# Designing a minibinder against a DUF4440 domain-containing protein

The target is a DUF4440 domain-containing protein from Erythrobacteraceae.

Target sequence: MQSYNAGDAEAAARHYAPDAFVFIPGQELRTGRDEIRANISRFMADPNFALAYENERLDVAASNDLAYSRGLLTVSYTDPATDAVRTIQSHYLLVMRRDPNDGWQVVQDISF

Starting binder sequence: MSEEEVERLLEELRRTLKSLGASEEEVEEIAEEVERLYEEGNAMPGLVGLHFLDLGYPSDAAEAAAKAFNRLTR

A model of the two together, with the target as the first chain:
Amino acid sequence: MQSYNAGDAEAAARHYAPDAFVFIPGQELRTGRDEIRANISRFMADPNFALAYENERLDVAASNDLAYSRGLLTVSYTDPATDAVRTIQSHYLLVMRRDPNDGWQVVQDISF
Amino acid sequence: MSEEEVERLLEELRRTLKSLGASEEEVEEIAEEVERLYEEGNAMPGLVGLHFLDLGYPSDAAEAAAKAFNRLTR
């Protein structure tokens, strides 16, 4: 289920652990679900916002309690200075931890 | 993406899953779930692999599913 559509910021934030970190170059570090939900809501308010992911690797520790996903990330958004759509290609790394009660959750979400 | 292209990508996914050792039942379950996510249009592309891990599939199958989904949405 794609959590970024139509006011689904709360559902998207639920994929993140309560202690999760989000780092996006040029932006303040965000920690915890409230800050992450607010950031997702801000992106969703932009009608030109779009994400495209190209997973290159998904690997899970033998202990089955830590995993990572990495690959390419393309982001489109409205440049507030010009009203033009900007598109940026970058890399992503998601680190995920398995919670016995809540399943797999993102603990680190890093763009670079 | 045309219906023909979708079918081709899902068939590639089925072949990949079979080569990874997935049972016939697992192959169809995963392919159907990838198609369902694509048709709904609201899946977060970066979290598709995590979705399949959370459903209990091994990481190689989850990765294959994520890659197929990424190709469907490009």

All structures and binding effects described here were computed, and none were measured.

## 1. Asn70 to Ile

The starting binder was the first template, the running best on which each variant was built. Its Asn70, in helix 4, hydrogen-bonded to the backbone of the target's Tyr53 and Asn55 and lay against Tyr53 and Glu54. With Ile there, predicted binding was reduced, and the variant was dropped.

The binder could no longer be placed reliably. Ile cannot hydrogen-bond through its side chain, so it probably left the target strand's backbone without a partner.

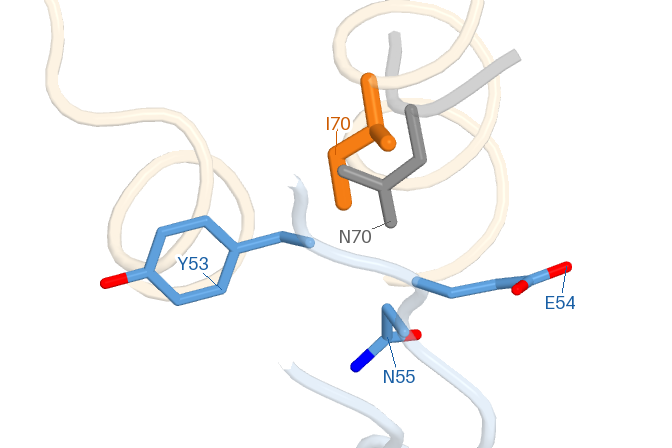
Asn70 to Ile, with the old side chain in gray, the new one in orange and the target's Tyr53, Glu54 and Asn55 in blue. Here and below, any dashes link polar atoms that lie close in one sampled model; the text goes by what most predictions agree on, which may be fewer bonds.

## 2. Pro45 to Leu and Leu53 to Phe

Both positions lie in binder helix 3, where Pro45 touched the target's Gln2 and Tyr53, and Leu53 met its Leu58, Val60 and Trp104. The pair underperformed in silico and was set aside.

The binding geometry became uncertain. Phe may have been too bulky for that hydrophobic patch, but either substitution could be responsible.

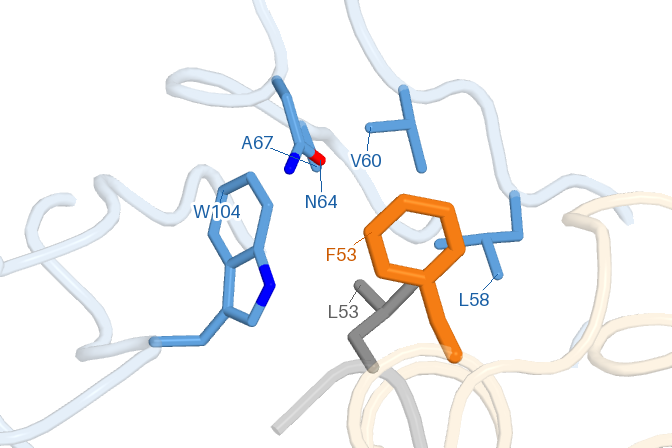
Leu53 to Phe, with the target's Leu58, Val60 and Trp104.

## 3. Met44 to Lys

The binder's Met44, in the loop before helix 3, rested on the target's Tyr4. Predicted binding was essentially unchanged with Lys, so the template stayed.

Lys lay against the target's His15 instead, while binder Asn70 lost its hydrogen bond to the Asn55 backbone. Its long, flexible chain may have stood in adequately for Met.

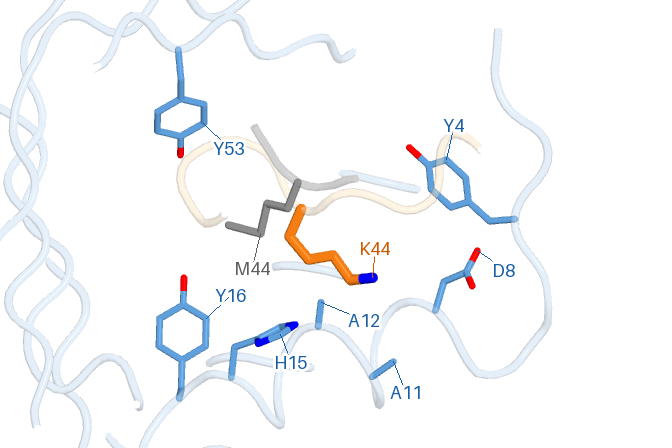
Met44 to Lys, with target residues including Tyr4 and His15.

## 4. Arg36 to Pro and Ala66 to Ile

Arg36, in binder helix 2, had no lasting contact with the target, whereas Ala66, in helix 4, sat against the target's Asn55. A large predicted loss ruled out this variant.

No dependable arrangement emerged. Proline can disrupt a helix and Ile may have crowded the target strand, but the two effects cannot be separated.

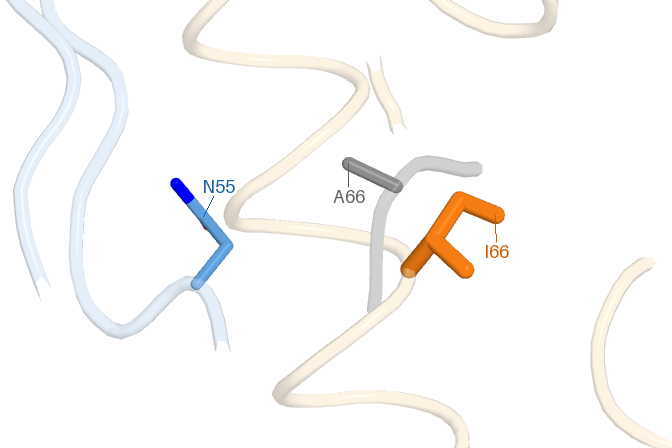
Ala66 to Ile, overlaid on the template's pose, with the target's Asn55.

## 5. Asp54 to Trp and Ala62 to Glu

Binder Asp54, in helix 3, hydrogen-bonded to the backbone of the target's Trp104, and Ala62, in helix 4, grazed its Leu58. The modelled interaction got much weaker, and neither substitution was kept.

The complex was too uncertain to read. Trp removed a hydrogen-bond acceptor and Glu put bulk and charge beside a leucine, either of which could have hurt.

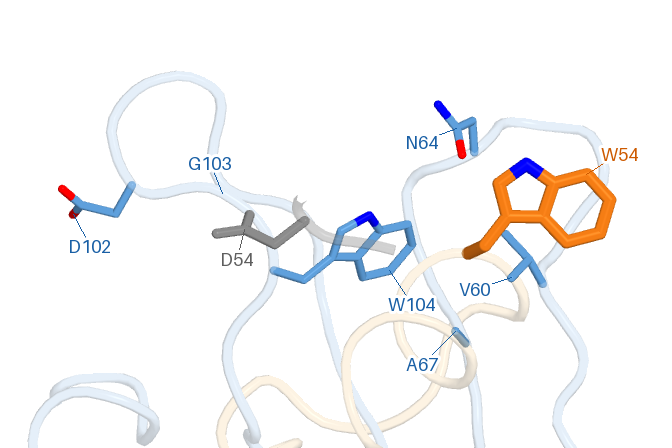
Asp54 to Trp, overlaid on the template's pose, with target residues including Val60, Gly103 and Trp104.

## 6. Gly41 to Gln and Pro45 to His

The backbone of binder Gly41, in a loop, hydrogen-bonded to the target's Asn5, while Pro45 touched its Gln2 and Tyr53. This variant performed about as well as the template in silico and did not replace it.

Gln only brushed the target's Tyr4, and His found no consistent partner. Binder Met44 moved from the target's Tyr4 to the target's own Met44. This end of the interface seemed able to rearrange at little cost.

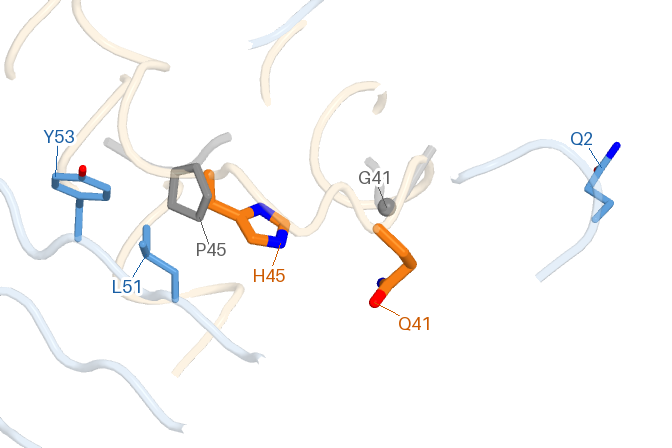
Pro45 to His and Gly41 to Gln, with the target's Gln2, Leu51 and Tyr53.

## 7. Lys67 to Gln

Lys67, in binder helix 4, lay along the target's Asn55 and Glu56 and hydrogen-bonded to the Glu56 backbone. Gln left predicted binding about level and was not adopted.

It touched the target's Asn55 and bonded to that residue's backbone, while binder Asn70 lost its own bond there. The exchange suggests that a positive charge was not essential at this position.

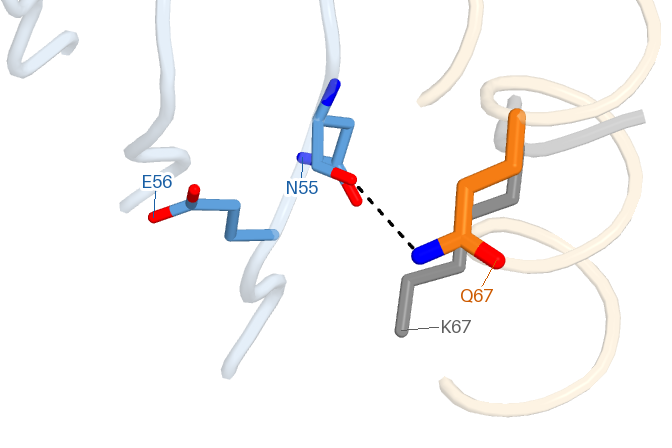
Lys67 to Gln, with the target's Asn55 and Glu56.

## 8. Leu47 to Phe and Glu63 to Ile

Binder Leu47, in helix 3, touched the target's His15. Glu63, in helix 4, lay against the target's Arg57 and Leu58 and hydrogen-bonded to the Leu58 backbone. There was no clear predicted gain or loss, and the template stood.

Phe added contact with the target's Tyr16 and Val106. Ile spanned its Asn55 through Leu58 without the hydrogen bond. Extra packing may have offset the missing bond.

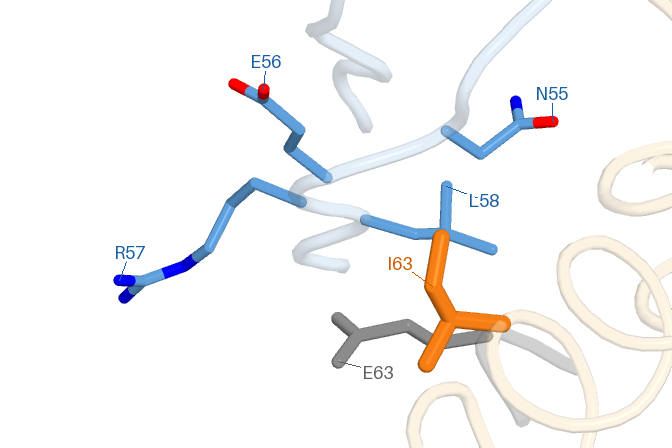
Glu63 to Ile, with the target's Asn55, Glu56, Arg57 and Leu58.

## 9. Glu63 to Trp

Binder Glu63, beside the target's Arg57 and bonded to the Leu58 backbone, was next replaced alone. Trp underperformed in silico and was discarded.

The binder's position was left unresolved. The large, rigid indole probably fitted poorly between helix 4 and the target strand.

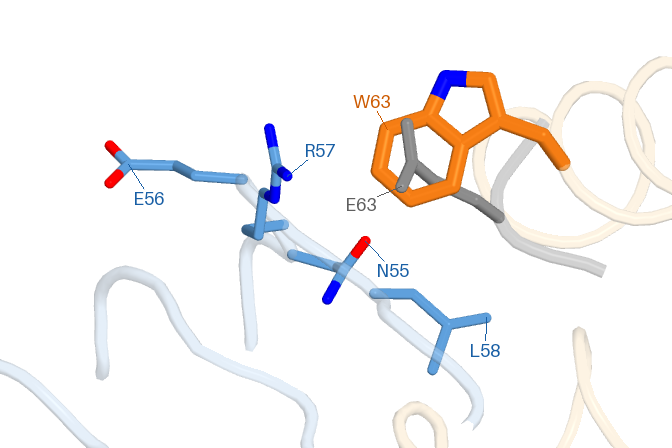
Glu63 to Trp, with the target's Asn55 through Leu58.

## 10. Glu40 to Lys and Glu63 to Lys

These substitutions reversed the charges of binder Glu40, in helix 2 with no regular target partner, and Glu63, next to the target's Arg57 and Leu58. Predicted binding was reduced, so the template was retained.

No trustworthy complex resulted. Repulsion between Lys63 and the target's Arg57 is plausible, although Lys40 may also have contributed.

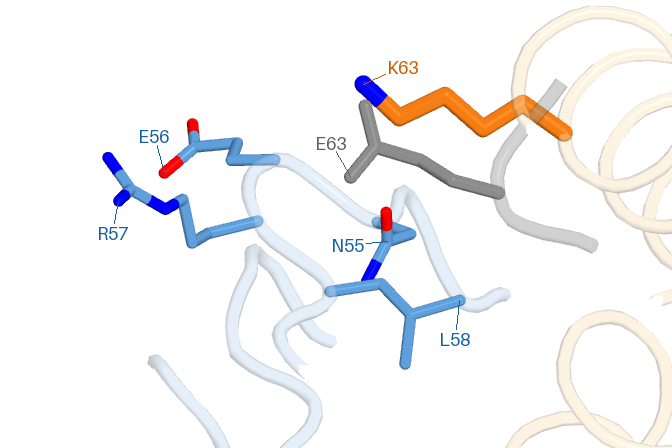
Glu63 to Lys, with the target's Asn55 through Leu58.

## 11. Ala62 to Tyr

Binder Ala62 made only glancing contact with the target's Leu58. Tyr brought a large predicted loss and was not carried forward.

The binder had no well-defined placement. Together with variant 5, this suggests that Ala made little contact because it was small, and that there was little room for anything larger.

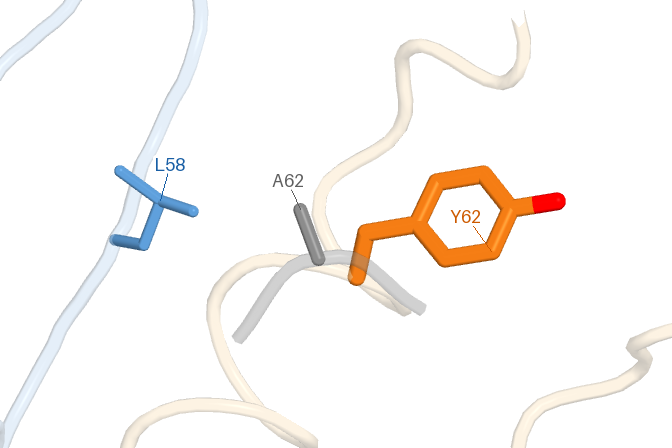
Ala62 to Tyr, overlaid on the template's pose, with the target's Leu58.

## 12. Glu63 to Gln

Here an amide replaced the carboxylate of binder Glu63, which touched the target's Arg57 and Leu58 and bonded to the Leu58 backbone. The modelled interaction got much stronger, and this variant became the template.

Gln kept both packing partners but now hydrogen-bonded to the target's Asn55 and the backbone of Glu56. Binder Leu53 lost contact with target Leu58, and Lys67 with Glu56. Gln is about the size of Glu but can donate hydrogen bonds as well as accept them. That ability, without Trp's bulk or Lys's charge, probably suited the strand.

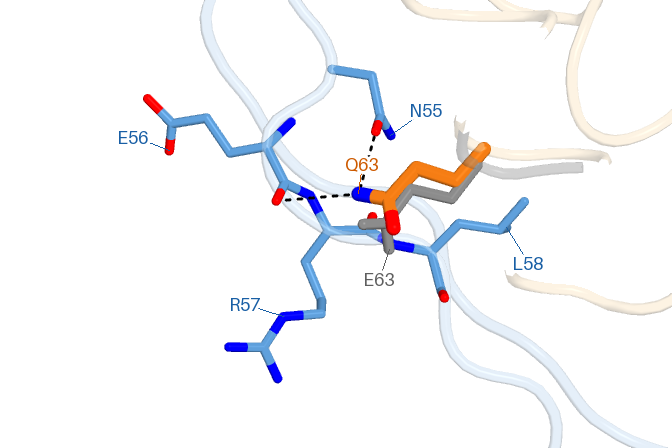
Glu63 to Gln, with the target's Asn55 through Leu58.

## 13. Ser59 to Ala and Lys67 to Arg

In helix 4 of the new template, Ser59 touched the target's Val60, and Lys67 its Asn55. Predicted binding was improved, and both substitutions joined Gln63 in the template.

Ala stayed against Val60, and Arg added a hydrogen bond to the Asn55 backbone. Binder Asn70 also picked up contact with the target's Glu54. Ala favors helices and suits a nonpolar neighbor, while Arg is a versatile donor, so either may have helped.

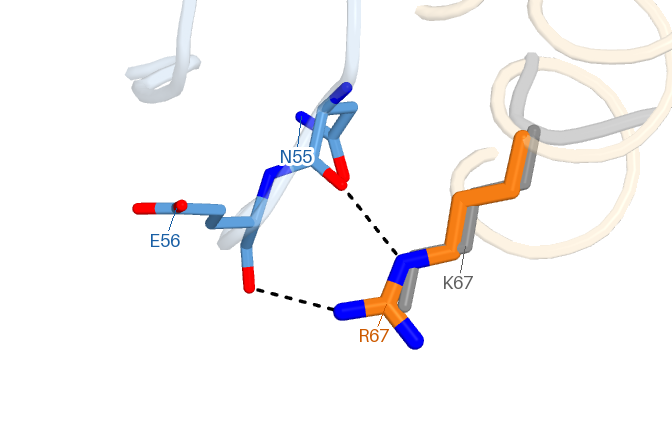
Lys67 to Arg, with the target's Asn55 and Glu56.

## 14. Pro45 to Tyr and Arg74 to His

Binder Pro45 rested on the target's Tyr53, and the terminal Arg74 formed a salt bridge with its Glu54. The variant underperformed badly in silico and was dropped.

Tyr reached the target's Ala12, Ile40 and Leu51, while His touched its Ala52 and made no salt bridge. Binder Gln63 lost contact with target Arg57, and Asn70 with Tyr53. The new packing apparently could not compensate for these losses.

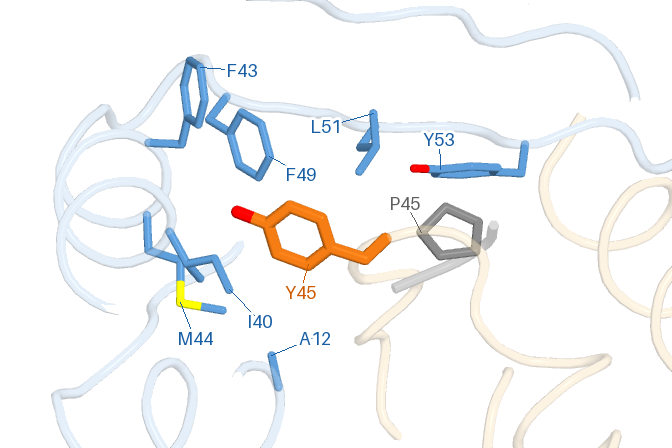
Pro45 to Tyr, with the template overlaid on the variant's pose and target residues including Ala12, Ile40, Leu51 and Tyr53.

## 15. Met44 to Arg and Leu50 to Tyr

Binder Met44 now touched the target's Tyr4 and Ala12, and Leu50, in helix 3, lay against its Met96, Trp104 and Gln105. The result was a predicted loss, leaving the template in place.

Arg only skimmed the target's Ala12, His15 and Tyr16. Tyr kept Met96 and Trp104, reached Leu58 and hydrogen-bonded to Ser69, but the binder shifted. Accommodating the ring may have cost more than the new bonds returned, though Arg's part is unknown.

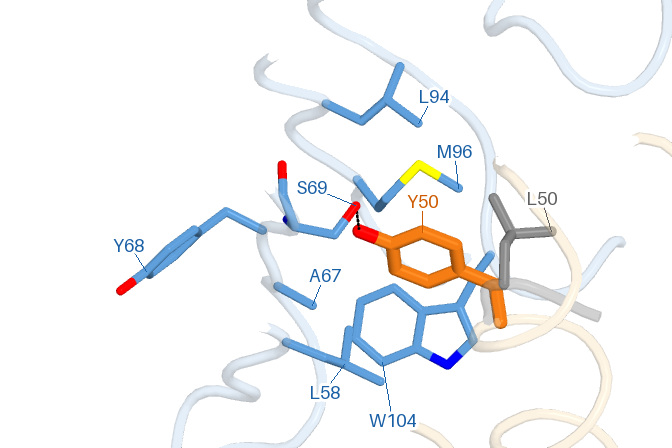
Leu50 to Tyr, with target residues including Leu58, Ser69, Met96 and Trp104.

## 16. Leu47 to His and Asp54 to Ile

Binder Leu47 touched the target's His15, while Asp54 lay against its Trp104 and bonded to that residue's backbone. Predicted binding was sharply reduced, and the pair was rejected.

The docking became unreliable. As in variant 5, Asp54's hydrogen bond was no longer possible, but the more polar His47 could also have been at fault.

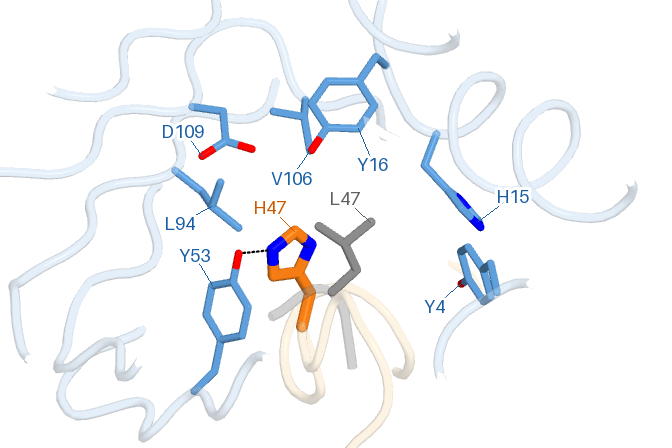
Leu47 to His, with target residues including His15, Tyr16 and Val106.

## 17. Met44 to Asn and Gly46 to Asn

Binder Met44 contacted the target's Tyr4 and Ala12, and Gly46, in helix 3, lightly touched its Tyr53 and Leu94. The modelled interaction became far weaker, so the template was kept.

Asn44 hydrogen-bonded to the target's Tyr4, and Asn46 bonded to its Tyr53 and lay against Leu94. These contacts do not explain the loss. Burying a polar group where glycine had fitted is one possibility.

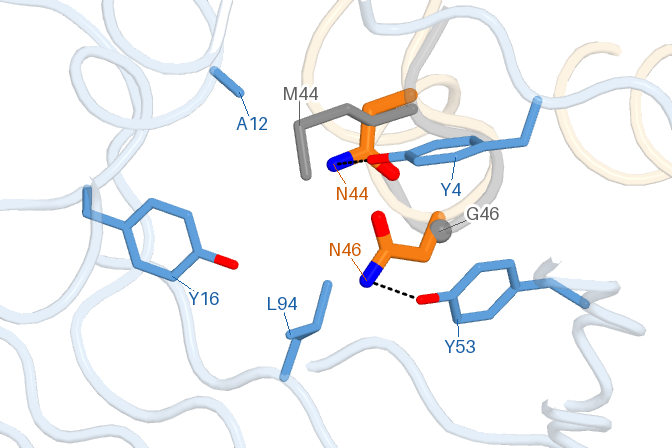
Gly46 to Asn and Met44 to Asn, with target residues including Tyr4, Tyr53 and Leu94.

## 18. Glu40 to Ala and Leu50 to Met

Binder Glu40 had no persistent target contact, and Leu50 sat against the target's Met96, Trp104 and Gln105. This variant outperformed the template in silico and took its place.

Met kept those partners and extended to the target's His15 and Val106, probably helped by its flexible, unbranched chain. Ala40 stayed out of contact, but nearby binder residues gained partners: Gly41 formed a backbone hydrogen bond with target Ser3, Asn42 bonded to Asp8, and Pro45 met Leu51. Either substitution could therefore have contributed.

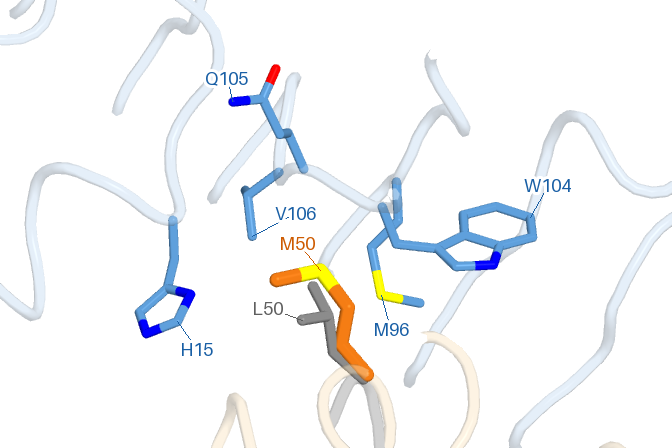
Leu50 to Met, with the target's His15, Met96, Trp104, Gln105 and Val106.

## 19. Met50 to Val and Arg67 to Lys

Binder Met50 spanned the target's His15, Met96 and Trp104 through Val106, while Arg67 hydrogen-bonded to the Asn55 backbone. A large predicted loss followed, and neither substitution was kept.

Val reached only the target's Met96 and Trp104, and Lys merely grazed its Asn55 and Glu56. Both sites seem to have loosened, so neither can take the blame alone.

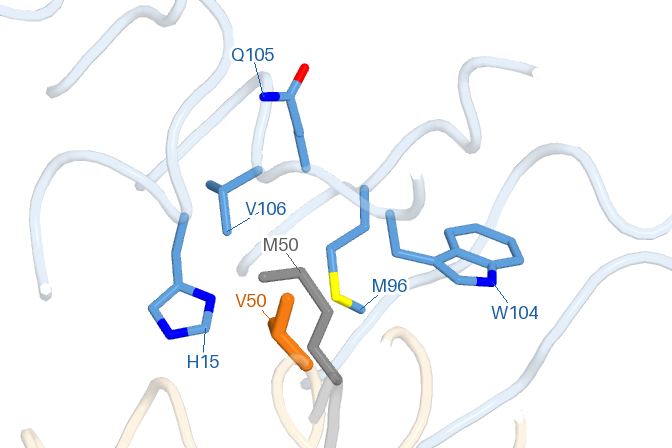
Met50 to Val, with the target's His15, Met96, Trp104, Gln105 and Val106.

## The final design

Variant 18 was the best overall, with a confidently modelled interface and far better predicted binding than the start. It carried Glu40 to Ala, Leu50 to Met, Ser59 to Ala, Glu63 to Gln and Lys67 to Arg.

Final binder sequence: MSEEEVERLLEELRRTLKSLGASEEEVEEIAEEVERLYEAGNAMPGLVGMHFLDLGYPADAAQAAARAFNRLTR

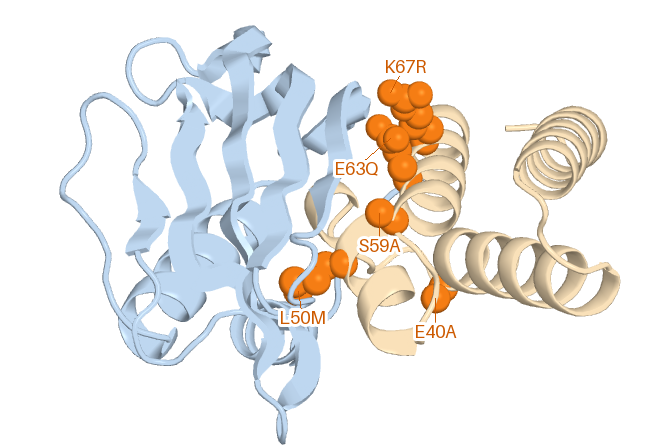
The final complex, with the target in pale blue, the binder in pale orange and side chains that differ from the start as orange spheres.

## What this target wants from a binder

Along the target strand from Tyr53 to Leu58, the predictions favor polar side chains that can hydrogen-bond to the backbone. The clearest cases are binder Gln63 and Asn70, each supported by a single substitution. Arg67 and the salt bridge from Arg74 to target Glu54 also belonged to the best design, though neither was tested alone.

Around the target's His15, Val60, Met96 and Trp104, they favor medium-sized hydrophobic residues: binder Leu47, Met50 and Leu53, with Asp54 bonding to the Trp104 backbone. Small residues appear to suit binder positions 46, 59, 62 and 66. This evidence comes mostly from paired substitutions, as does the partial tolerance seen at 41 and 45.

The predictions argue against Tyr at 62, Trp at 63 and Ile at 70. More tentatively, they disfavor Lys at 63, Tyr or Val at 50, and removing Asp54 or Arg74. Added contacts did not guarantee a predicted gain, and the largest improvement came from a side chain of similar size with different hydrogen-bonding chemistry.